A nanobody against ribosomal protein uL22

A lone phenylalanine sits among lysines and tyrosines on a helical surface of large ribosomal subunit protein uL22 from Candidatus Portiera aleyrodidarum. That surface is the target site for a 120-residue nanobody. Every structure here is computed, and every verdict on binding is drawn from those structures rather than from measurement.

Target: MEVIAKLCGVRLSAQKARLVANQIRGKSVYKALEILKFSSKKAAYIIKKTLKSVISNAKNKGMKIEKLIIYRIWVNEGKSFKRILPRAKGRMDRILKRTCHINIIGK

Starting nanobody: QVQLQESGGGLVQAGGSLRLSCAASGSISGIFEEGWYRQAPGKQRELVAAIIMRDLIFYANSVKGRFTISRDNAANTVYLQMNSLKPEDTAVYYCNVEAQRRPRGADSYWGQGTQVTVSS

Folding the sequences together gives this model.
């Protein structure tokens, strides 16, 4: 029996999210919560929020949380926004604000 | 807005028992976790026991069968009964409450810690 949660359209680059996702892939949800709780990274807070949703969904299905592991976690790139930054002497730079989608399957 | 106060720590001989208490003042809506963590000198803080969503109980493998977490709703207090204590259990024990989510602010609250020392 599997349980899934997704968080879409997060203002966070997929690369940064994948670094934290790699730290918790395959771990028990309790070990993953511990890792995320003591991380200072923005990605850790966001992934923790998604993981709390997985755990809530698992409880609603009557699953044993004690045995629940992070079976799959993956990050899709979302839409990017272009921003223009004024520069000296009338020049304008363009920068890209990235988003992503976070997906977690617990088993 | 929430303050957590630990008590019940102390010095005890190996094989002895202690009961830790964590009293909460203030209110938290949407509680995800109420738990006990510990930190030995030179080590990272680790989860000992938790009540998840006021229902589901988890114990670290190192304390299973020896420690019991419980809650008194009327007193708004979480307890950790520690039996058959070992020198390895020596640490500062911290109470923690984590909310399910909030729009802003901290989603996690910690007590000041209480020292548990187990002599051989």

Numbering runs sequentially along each chain, with no antibody scheme. Each trial makes one substitution in the current lead, initially the starting nanobody, and is judged against it.

What happens when the nanobody's Phe32 becomes valine? F32V replaces a CDR1 ring that rests against the target's Leu33, Lys52 and Ile55. Predicted binding is greatly reduced, and no reliable complex emerges. The short side chain may be unable to cover the patch.

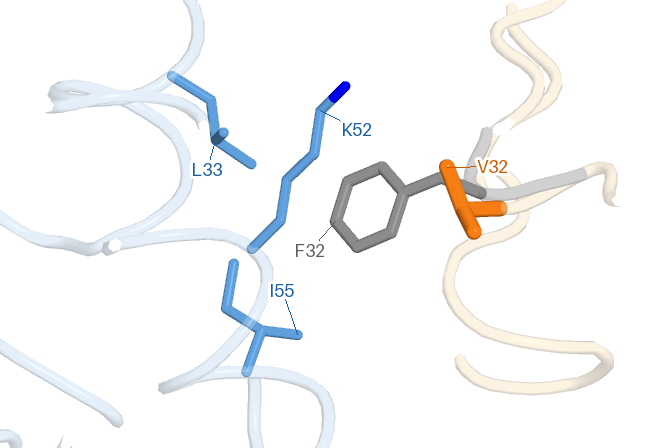
F32V laid onto the earlier pose near Leu33, Lys52 and Ile55, with the old side chain gray, the new one orange and target residues blue. Each close-up shows one of several predicted models, with close polar atoms joined by dashes; only those that persist from model to model count as bonds in the text.

How does serine compare with Asp55 in CDR2? D55S removes a carboxylate that lies against the target's Lys59 and forms a salt bridge with it. Predicted binding is essentially unchanged, and the lead keeps aspartate. Serine hydrogen-bonds to the same lysine, so a neutral polar partner seems sufficient.

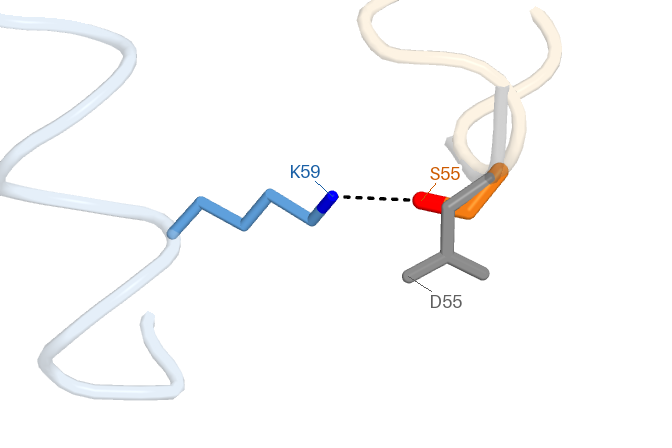
D55S beside the target's Lys59.

What does isoleucine do at position 32? F32I sets a branched chain, longer than valine's, where the ring meets the target's Leu33, Lys52 and Ile55. The result is a large reduction in predicted binding. The nanobody finds no dependable placement, suggesting that hydrophobicity alone does not replace the ring.

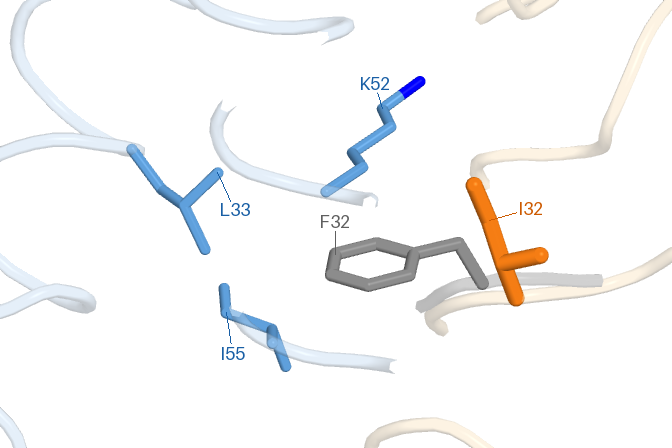
F32I laid onto the earlier pose, with the target's Leu33, Lys52 and Ile55.

And tyrosine? F32Y adds a hydroxyl to the ring touching those same target residues. Predicted binding is sharply reduced, again without a trustworthy pose. The hydroxyl may lack room or a polar partner beside Leu33 and Ile55.

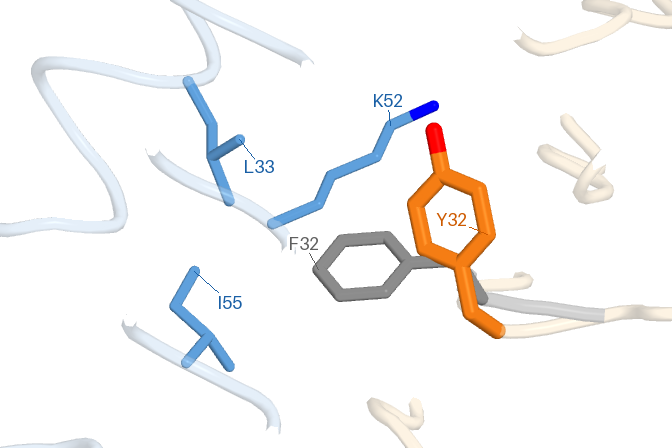
F32Y on the earlier pose, alongside the target's Leu33, Lys52 and Ile55.

What follows from reversing the charge at position 55? D55K replaces the aspartate paired with the target's Lys59. Predicted binding is reduced. The new lysine pairs with the target's Glu66 and the nanobody shifts, gaining some contacts but losing the packing of its framework Tyr37 and Arg45 on the target's Phe38. Since serine is tolerated, the cost probably comes from introducing a long, positive side chain near Lys59.

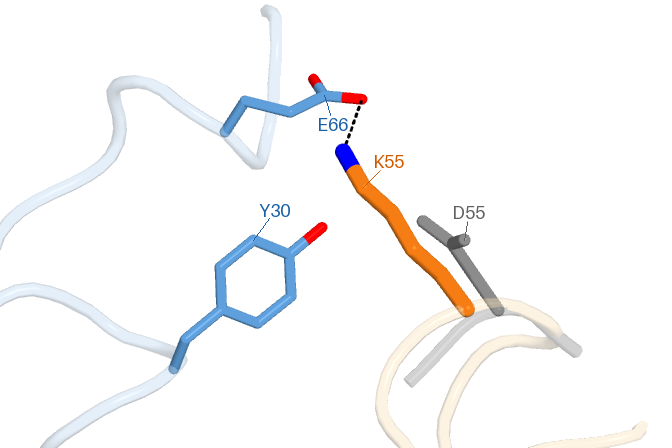
D55K with the target's Tyr30 and Glu66, the old binder laid onto the new pose.

What role does Arg102 in CDR3 play? R102T shortens and neutralizes a residue that only grazes the target's Tyr45. Predicted binding stays about level, and the substitution is not kept. Threonine brushes Tyr45 just as lightly, so this position seems to contribute little here.

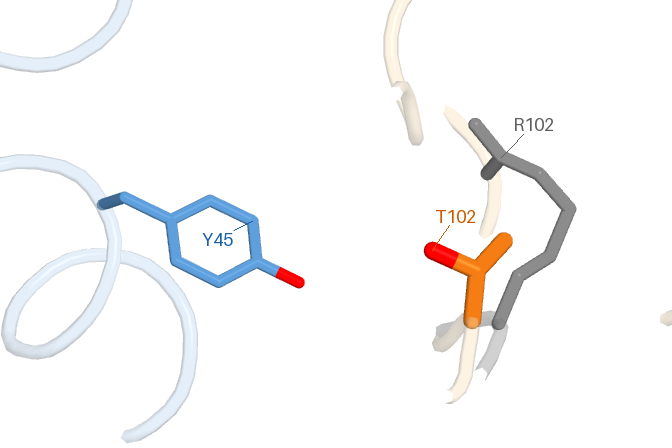
R102T near the target's Tyr45.

How does a larger ring fare at position 32? F32W puts tryptophan where phenylalanine contacts the target's Leu33, Lys52 and Ile55. Predicted binding is greatly reduced, with no well-defined complex. Taken with the earlier substitutions, this suggests that hydrophobic packing here depends closely on shape.

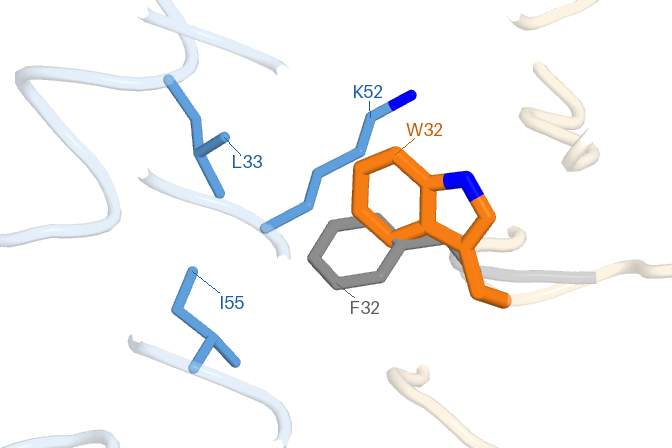
F32W laid onto the earlier pose by the target's Leu33, Lys52 and Ile55.

What about threonine in place of Ile52 in CDR2? I52T makes a smaller, more polar residue of one that scarcely reaches the target's Tyr30 and Ile55. A steep reduction in predicted binding follows, and the docking becomes uncertain. Such faint contacts do not explain it, though the isoleucine may support the loop.

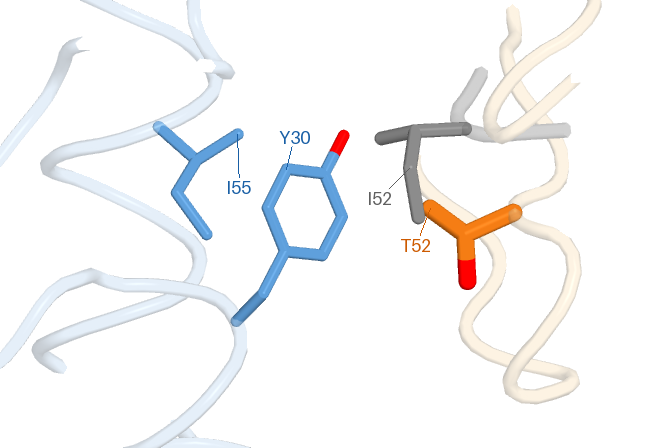
I52T with the target's Tyr30 and Ile55.

How does Ser108 in CDR3 respond to added bulk? S108I enlarges a residue in only glancing contact with the target's Lys37. Predicted binding is heavily reduced, and no convincing pose is found. The contacts offer no clear cause; a branched side chain might crowd the loop.

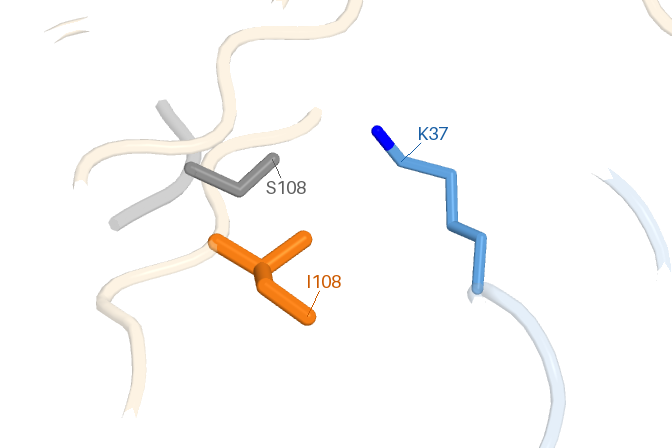
S108I near the target's Lys37.

What does arginine do in place of Glu33 in CDR1? E33R reverses the charge of a residue salt-bridged to the target's Lys37. Predicted binding is greatly reduced, leaving no credible complex. The likely reason is that attraction turns into repulsion on a surface rich in lysine.

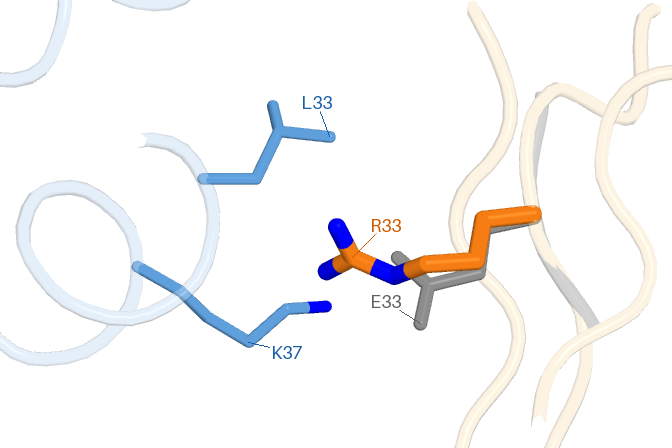
E33R laid onto the earlier pose, with the target's Leu33 and Lys37.

How does a neutral amide compare with Asp107 in CDR3? D107Q replaces a residue that lies against the target's Tyr45 and forms salt bridges with Lys48 and Lys52. Predicted binding is reduced. Glutamine makes no lasting contact, and the nanobody's Glu98 also loses its hold on Lys52. Negative charge probably helps keep this loop against the lysines.

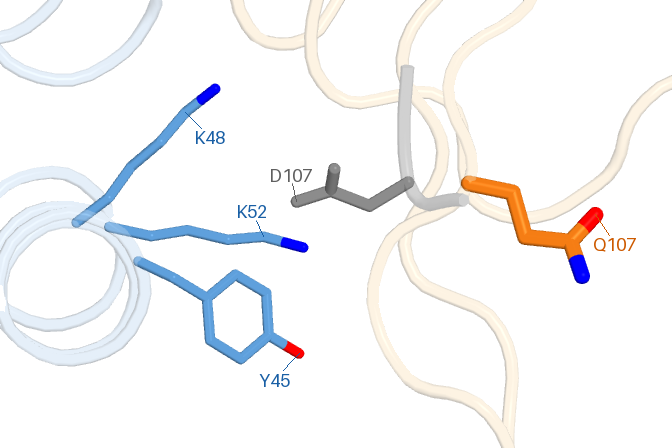
D107Q with the target's Tyr45, Lys48 and Lys52.

What comes of moving the branch point of Leu56 in CDR2? L56I reshapes a side chain resting on the target's Lys59 and Ile65. Predicted binding is improved, and this variant becomes the current lead. Isoleucine keeps the contact with Ile65 but leaves Lys59. In CDR3, Arg102 settles against the target's Tyr45 while Asp107 gives up its salt bridge to Lys52. A better fit on Ile65 is possible, but these mixed changes do not clearly explain the gain.

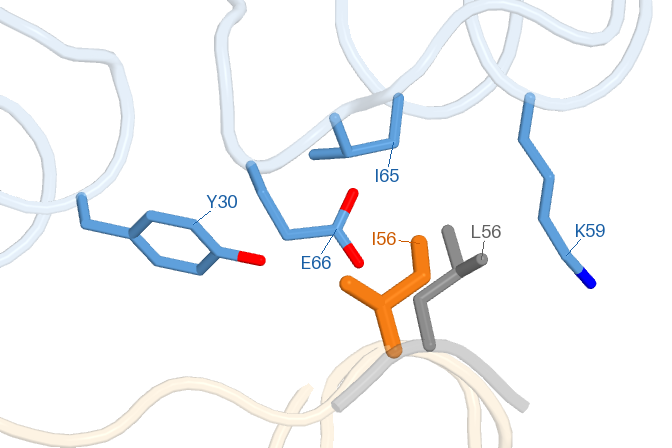
L56I among the target's Tyr30, Lys59, Ile65 and Glu66.

How does leucine fare at position 107? D107L replaces an aspartate that now touches the target's Tyr45 and pairs with Lys48. Predicted binding is greatly reduced. Leucine finds no steady partner, and the nanobody's Phe32, Met53 and Glu98 each lose some packing. As with glutamine, the missing charge is a likely cause, and a hydrophobic side chain may suit these polar surroundings even less.

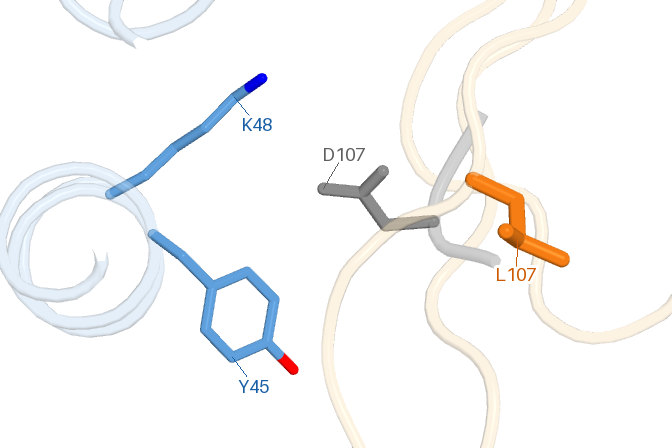
D107L beside the target's Tyr45 and Lys48.

What does an acid do at position 32? F32D, made in the lead carrying L56I, replaces the ring on the target's Leu33, Lys52 and Ile55 with a short carboxylate. Predicted binding is improved, and the substitution is carried forward. Asp32 forms a salt bridge with Lys52, and the pose shifts so that the nanobody's Glu33 also reaches Lys48 and Lys52. CDR2 loses packing on Lys59 and Ile65, and framework Glu46 comes near the target's like-charged Glu34. The new charge pairs apparently outweigh these costs, offering something the uncharged replacements could not, although those were tried in an earlier lead.

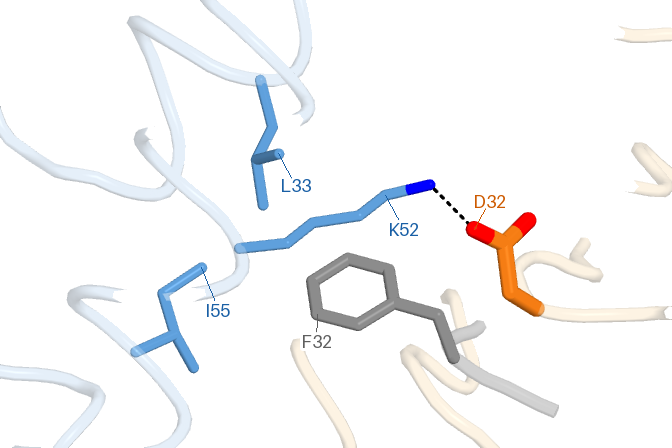
F32D with the target's Leu33, Lys52 and Ile55.

How does isoleucine compare with Phe58 in CDR2? F58I replaces a ring that, in the shifted pose, spreads across the target's Val29, Tyr30, Leu33, Ile55 and Ile65. The outcome is improved predicted binding and a new current lead. Ile58 touches just Tyr30 and Ile65, but the nanobody's Ile56 regains Ile65 and its Glu98 pairs with Lys52. The smaller side chain may let its neighbors sit closer.

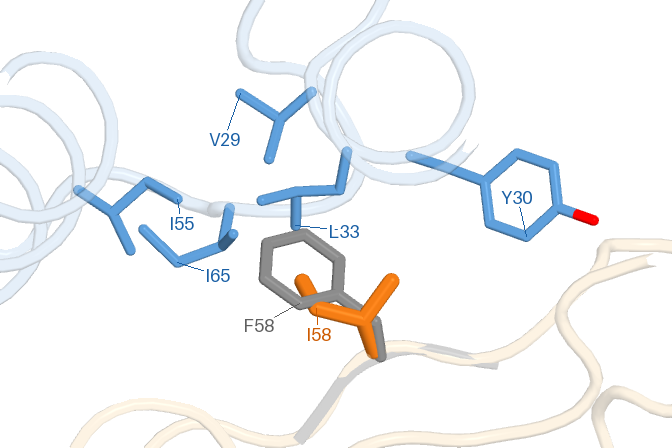
F58I with the target's Val29, Tyr30, Leu33, Ile55 and Ile65.

What happens with arginine in place of Asn96 in CDR3? N96R replaces an amide that rests against the target's Lys37 and hydrogen-bonds to it. Predicted binding is reduced, so the lead keeps asparagine. Arginine brings a positive charge close to Lys37, the pose moves, and the nanobody's Tyr37 and Arg45 lose their packing on the target's Phe38. Repulsion and extra bulk probably drive the displacement.

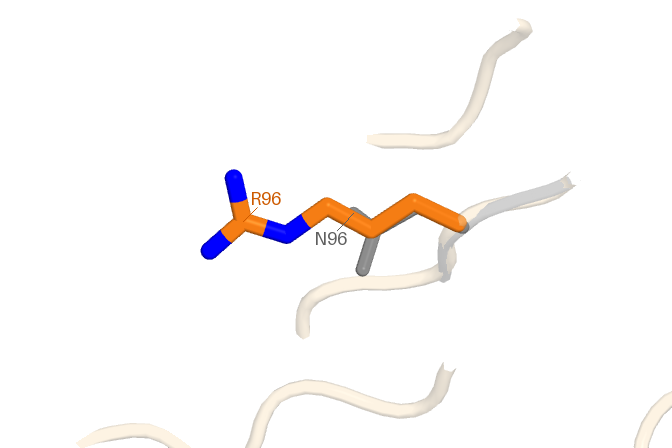
N96R, with the old binder laid onto the new pose and no target residue close enough to draw.

The best design overall carries L56I, F32D and F58I. Its predicted binding is greatly improved over the start, and its interface is modelled with confidence.

Final nanobody: QVQLQESGGGLVQAGGSLRLSCAASGSISGIDEEGWYRQAPGKQRELVAAIIMRDIIIYANSVKGRFTISRDNAANTVYLQMNSLKPEDTAVYYCNVEAQRRPRGADSYWGQGTQVTVSS

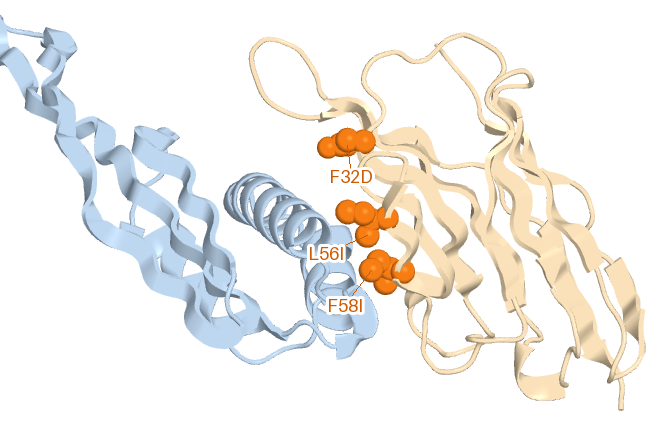
The final complex, with the target pale blue, the nanobody pale orange and side chains that differ from the start shown as orange spheres.

What, then, does this target want from a binder? The predictions favor acidic side chains facing its Lys37, Lys48 and Lys52, supplied by the nanobody's Asp32, Glu33 and Glu98, with a neutral Asn96 beside Lys37. Aspartate is also preferred at 107 in the leads where it was tested, although it makes no steady contact in the final complex. At 55, aspartate or serine can partner the target's Lys59.

Around these charges, the predictions favor compact hydrophobic side chains in CDR2: isoleucines at 56 and 58 against the target's Ile65 and its neighbors, and Ile52 against Leu33 and Lys52. The framework's Tyr37, Arg45 and Trp110 cover the target's Phe38, and Leu47 meets Tyr30 and Glu34, though none of these was varied. The predictions argue against positive charge at nanobody positions 33, 55 and 96, other hydrophobic or aromatic residues in place of phenylalanine at 32, threonine at 52 and isoleucine at 108. The last two show that a residue with hardly any target contact is not necessarily free to change.